# Side-chain replacements in a minibinder against a YqcC family protein

The target is a YqcC family protein from Salinimonas.

Target sequence: MLYCAANYHQTIFCVPDKAFIQNQLTKIEQYLKQENLWSAKVPSDAAMSSATPFAADAMPFEQWLQFIYIPKMRDYLAQNDWVPDNMQVAPMAHEVFASNHLTLTHLLMTLDNLSRAKND

Starting binder sequence: MSAEEFISMLVSQVRFFLPDPGVHKKDLVELYTGGREISDDERRELLAEIERQAERFPPDSRPRRALLDLRAYLRRQ

A model of the two together, with the target as the first chain:
Amino acid sequence: MLYCAANYHQTIFCVPDKAFIQNQLTKIEQYLKQENLWSAKVPSDAAMSSATPFAADAMPFEQWLQFIYIPKMRDYLAQNDWVPDNMQVAPMAHEVFASNHLTLTHLLMTLDNLSRAKND
Amino acid sequence: MSAEEFISMLVSQVRFFLPDPGVHKKDLVELYTGGREISDDERRELLAEIERQAERFPPDSRPRRALLDLRAYLRRQ
């Protein structure tokens, strides 16, 4: 979804907005469910408190997406108009999945790229 | 994964996702190498990238402190 507006010269321009970001998160969730990567079990309190990037010592990457990334991003968007700046999550997806699940990697890459596009 | 990608991912994790930025440095190195012993070339590449990216952050900021802690760990290895 894009926000489209006219300026005072009736020039139409479109940029992604908060609703687009929320939809990207929904697409990631739906992909995880459709591909049987969505877990019915919540990780332990210790795993949820991991001090390792992506909780790599405590859960698979897809569970980090489900239980940490998506909820934190939704919570951030509830209090902000955009994603956190300078995110870098897609390289981990590429490391874990390589050429598998490229749709997921591309959805994450879109969010990483948008996290840098607002720096103007 | 390249040193640039890895250090950028660490910065992002420290800023937004980790509950406390006290990251275990041995675990970071294992994540970078896939569980292998780090080579001298890999250590040199990480150290160079830490120097490049740490300059982008204010003194005493959480990402800069995390990078300098990793630098100190790598220098002791």

All structures and effects here are computational, so each verdict rests on prediction rather than experiment.

## 1. S8Y

S8Y is expected to hurt greatly. The serine, in the binder's first helix, rests against target Q88. Tyrosine keeps that contact, reaches target R116 and hydrogen-bonds to target N86, but binder M9 loses target P91 and M92. The bulky ring may gain its partners by displacing the helix.

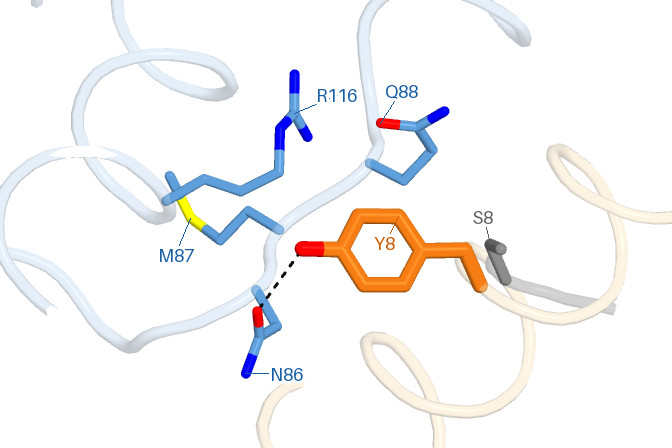
S8Y beside target N86, Q88 and R116, with the old side chain gray, the new one orange and target residues blue. The close-ups each come from a single predicted structure, whose polar contacts are dashed; the text goes by what most predictions agree on, which may be fewer bonds.

## 2. P19I

With P19I, the modelled interface deteriorates sharply. This loop proline only grazes target S49 and S50, yet the mutant cannot be placed reliably on the target. Such light contacts explain little, so proline may matter more for restraining the backbone.

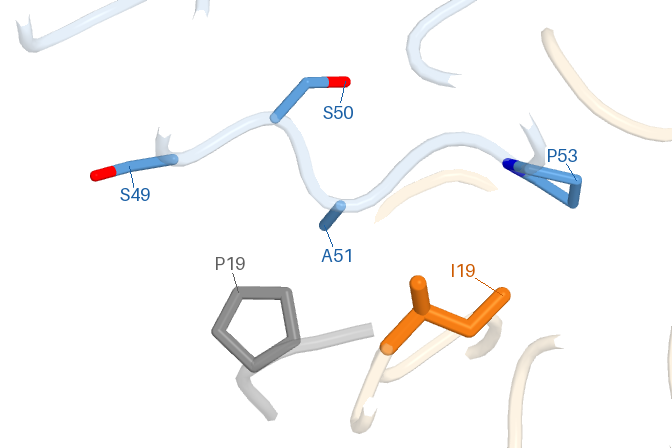
P19I, overlaid on the parent pose, near target S49, S50, A51 and P53.

## 3. M9A

M9A is expected to help, and the mutant becomes the parent sequence. Methionine extends from the first helix to target F54, Q88, P91 and M92, whereas alanine touches only F54. Binder M1, however, gains contact with target P91 and a backbone hydrogen bond to target E95. A smaller side chain probably lets the start of the helix settle closer.

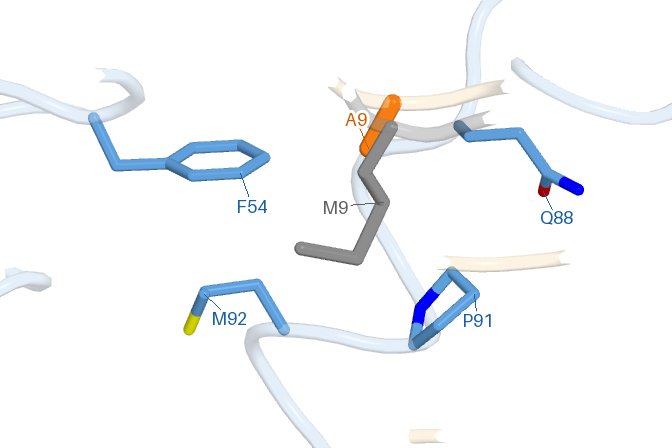
M9A with target F54, Q88, P91 and M92.

## 4. L18Q

The modelled interface suffers badly under L18Q. Leucine, in the loop after the first helix, lies against target A51, T52 and P53; with glutamine, the binder's position becomes uncertain. A polar amide is probably a poor cover for this largely nonpolar patch.

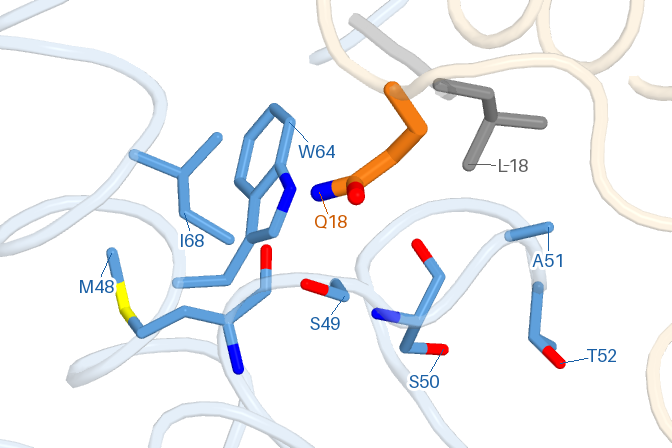
L18Q among target M48, S49, S50, A51, T52, W64 and I68.

## 5. F16Y

F16Y improves the modelled interface and joins M9A in the parent sequence. Phenylalanine, late in the first helix, contacts target P84. Tyrosine retains this, adds target Y76 and D85, and hydrogen-bonds to the D85 backbone. Binder E5 and F17 also gain target Q88 and M87, respectively. The hydroxyl appears to supply a polar anchor without sacrificing the ring's packing.

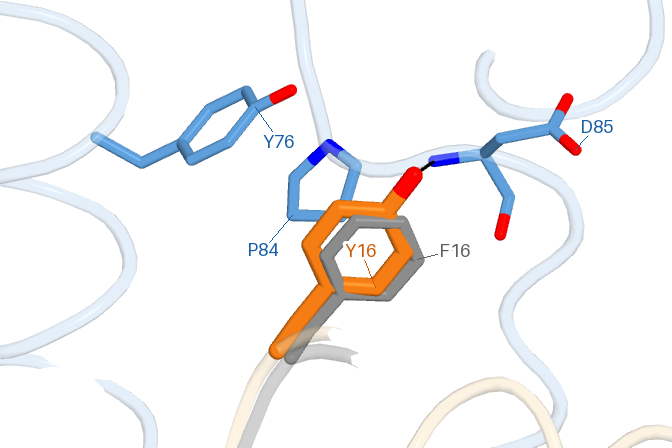
F16Y with target Y76, P84 and D85.

## 6. E4R

E4R leaves the modelled interface essentially unchanged and is not kept. Neither side chain makes lasting contact with the target from this first-helix position, which probably explains why reversing the charge matters so little.

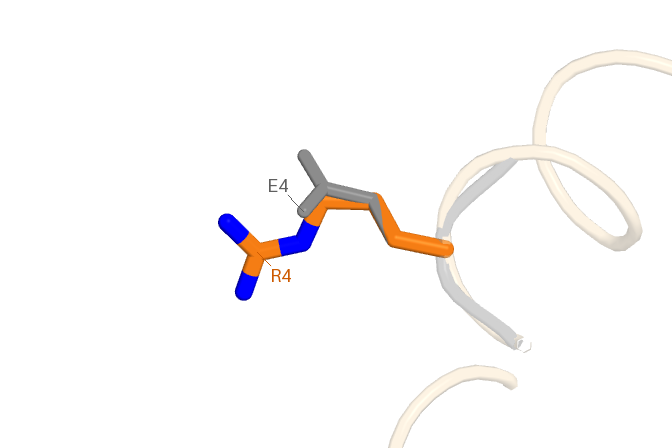
E4R, with no target residue near enough to be drawn.

## 7. D27G

D27G is expected to do considerable harm. The aspartate, in the second helix, hydrogen-bonds to target T52, although it lies near the like-charged target D57. Glycine has no steady contact, and binder L31 loses target P53, while binder H24 gains a backbone hydrogen bond with target A51. Losing the T52 bond, perhaps together with glycine's loosening of the helix, seems to outweigh any relief from repulsion.

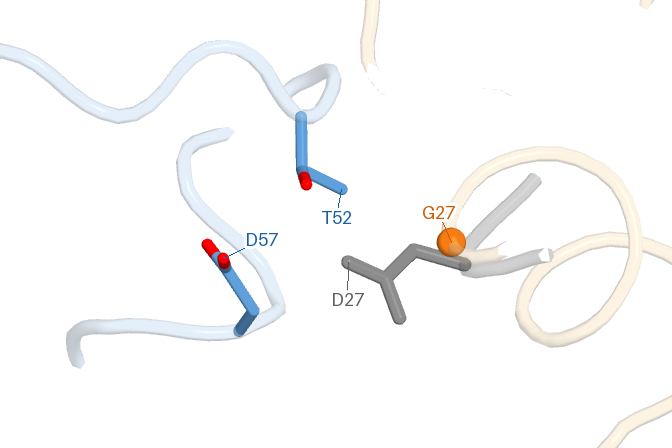
D27G with target T52 and D57.

## 8. L18E

L18E causes a steep deterioration in the modelled interface. Leucine's contacts with target A51 and T52 give way to a complex with no dependable arrangement. As with glutamine, polarity is the likely problem, here with the added cost of shielding a charge from water.

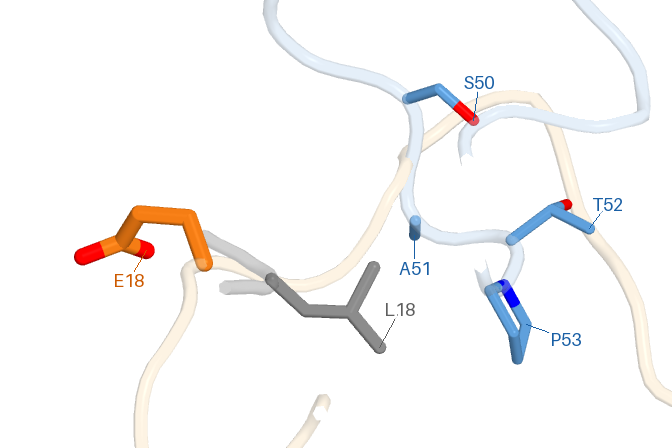
L18E, overlaid on the parent pose, near target S50, A51, T52 and P53.

## 9. P19K

A large loss is predicted for P19K. Proline lies against target S49 and S50 in the parent sequence, while the lysine mutant finds no well-defined placement. That hydrophobic and charged replacements fare alike suggests that the loop depends on proline's shape and rigidity.

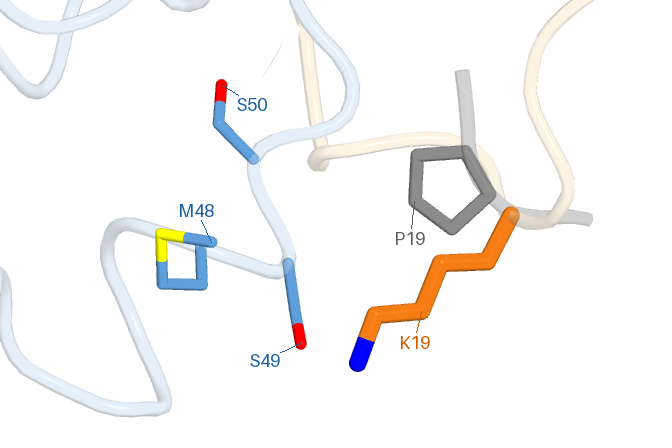
P19K, overlaid on the parent pose, near target M48, S49 and S50.

## 10. E5Q

E5Q is expected to make little difference, and the parent sequence stands. Glutamate and glutamine both reach from the first helix to target Q88 and P91. Their similar shapes suggest that this contact does not require a negative charge.

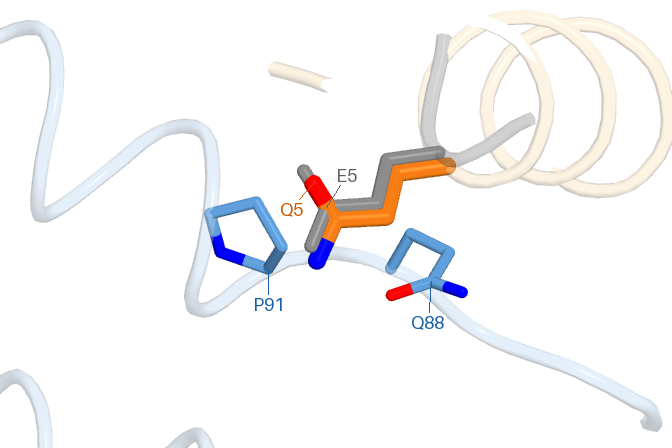
E5Q with target Q88 and P91.

## 11. F17Q

The modelled interface deteriorates severely with F17Q. Phenylalanine, at the end of the first helix, nestles among target W64, Y69, K72, M73 and M87. With glutamine, no binding arrangement is predicted with confidence. This mostly aromatic and hydrophobic pocket probably needs the broad nonpolar face that an amide lacks.

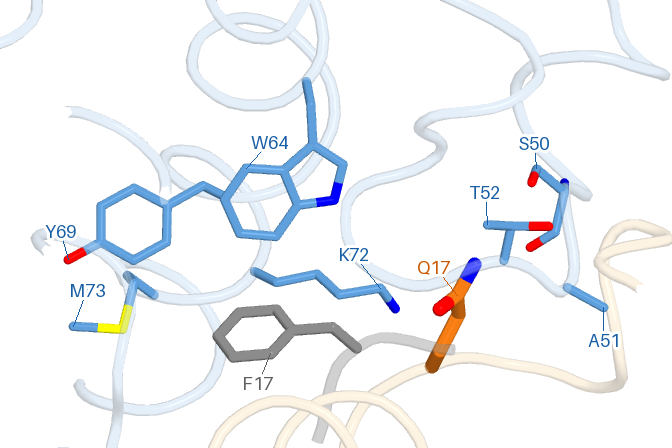
F17Q, overlaid on the parent pose, near target W64, Y69, K72 and M73.

## 12. A9I

A9I is expected to hurt markedly. Isoleucine keeps alanine's contact with target F54 and adds target Q88. However, binder M1 loses target P91 and its hydrogen bond to target E95, and binder E5 loses Q88. As with methionine, bulk here seems to hold the start of the helix away from the target.

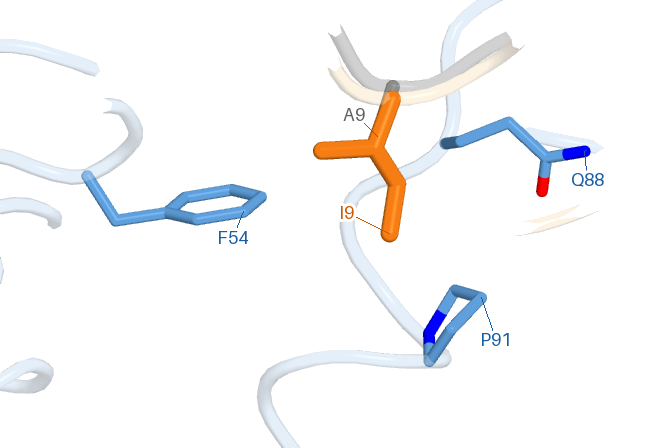
A9I with target F54, Q88 and P91.

## 13. E5R

Under E5R, the modelled interface becomes much poorer. Arginine keeps glutamate's contact with target P91 but not with Q88. Binder M1 gains target M92, while binder F17 and P19 lose target M87 and S50, respectively. Since neutral glutamine is tolerated, arginine's length or positive charge may be shifting the binder.

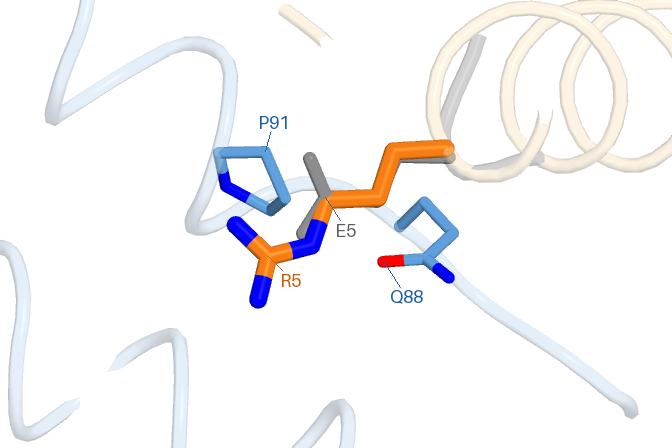
E5R with target Q88 and P91.

## 14. L28A

The modelled interface improves with L28A, which is carried into the parent sequence. Both leucine and alanine touch target P53 from the second helix. In the mutant, binder H24 meets target A51 and forms a backbone hydrogen bond with it, and binder D27 fits against target T52, although binder P19 loses target S50. Trimming the side chain plausibly lets this region approach the target loop.

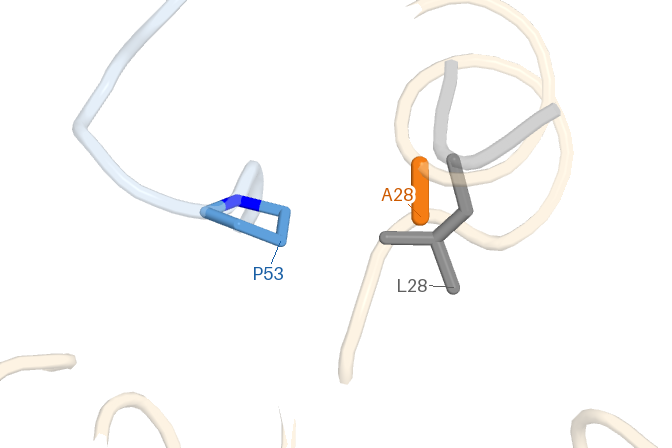
L28A with target P53.

## 15. A28M

A28M is expected to hurt substantially. Methionine contacts target P53 just as alanine does, but binder L31 loses target A56. Together with the leucine result, this suggests that a long side chain props the second helix away from the target.

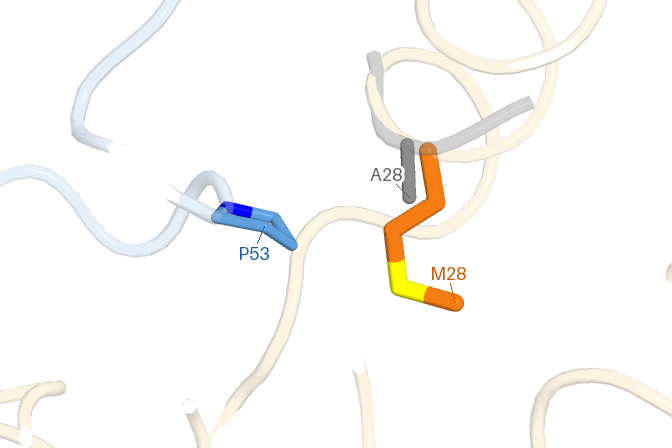
A28M with target P53.

## 16. S8N

S8N has no appreciable effect on the modelled interface and is not adopted. Asparagine preserves serine's contact with target Q88, although binder L31 loses target A56. The site apparently accommodates a modest polar side chain far more readily than tyrosine.

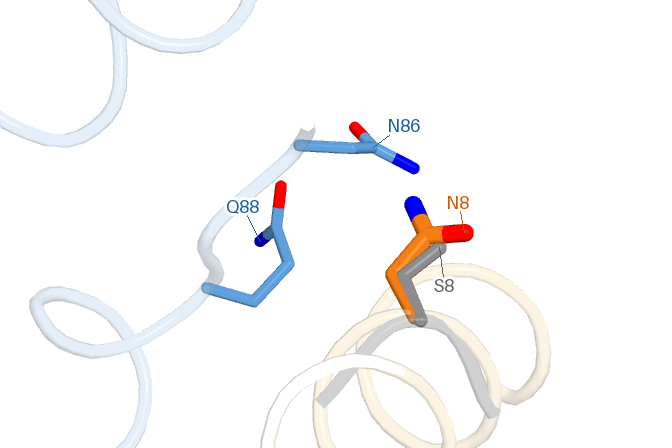
S8N with target N86 and Q88.

## 17. L18G

With L18G, the modelled interface deteriorates. Glycine gives up leucine's contact with target A51, binder Q13 loses its packing and hydrogen bond with target F54, and binder Y16 loses some contact with target D85. In partial compensation, binder P19 reaches target S50 and A51, and binder S12 hydrogen-bonds to the backbone of target N86. Removing the nonpolar side chain seems to cost less than making it polar.

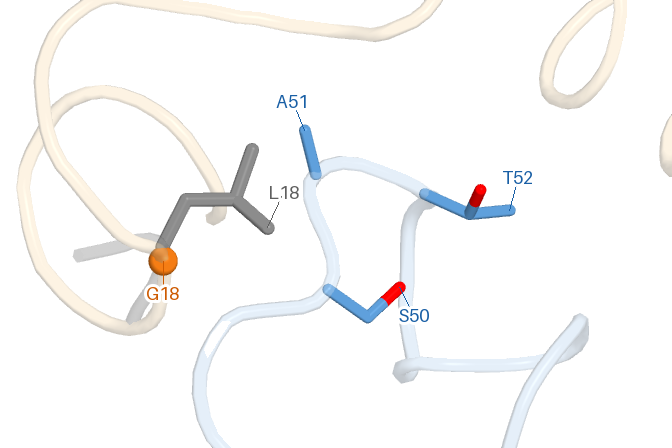
L18G with target S50, A51 and T52.

## The final design and the target's preferences

The best design carries M9A+F16Y+L28A. Its interface is confidently predicted and is far better, as modelled, than that of the starting binder.

Final binder sequence: MSAEEFISALVSQVRYFLPDPGVHKKDAVELYTGGREISDDERRELLAEIERQAERFPPDSRPRRALLDLRAYLRRQ

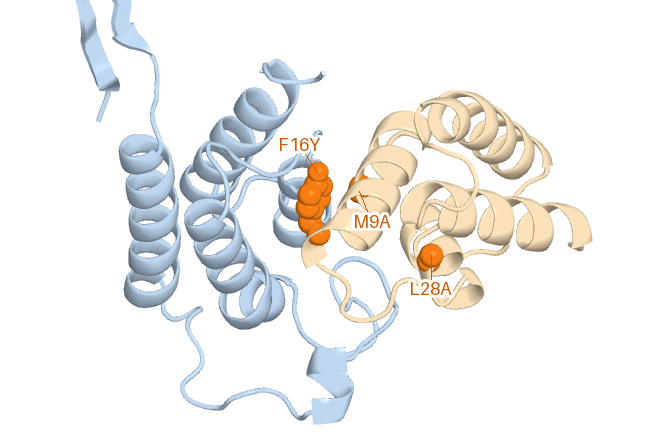
The final complex, with the target pale blue, the binder pale orange and the side chains that differ from the start as orange spheres.

The predictions favor a nonpolar core of binder F17, in the pocket around target W64, Y69 and M73, and binder L18, against target A51, with proline kept at position 19. They favor tyrosine at binder position 16, where it hydrogen-bonds to the backbone of target D85, and aspartate at 27, where it hydrogen-bonds to target T52. Binder Q13 against target F54, and the salt bridge from binder R15 to target D85, also contribute contacts, though neither position is varied here.

Elsewhere, the predictions favor leaving room. Alanine does best at binder positions 9 and 28, facing target F54 and P53. Near target Q88, position 8 accepts serine or asparagine and position 5 accepts glutamate or glutamine, while position 4 tolerates a charge reversal. The replacements to avoid, on this computed evidence, are bulky ones at 8, 9 and 28, arginine at 5, polar ones at 17 and 18, glycine at 18 and 27, and isoleucine or lysine at 19.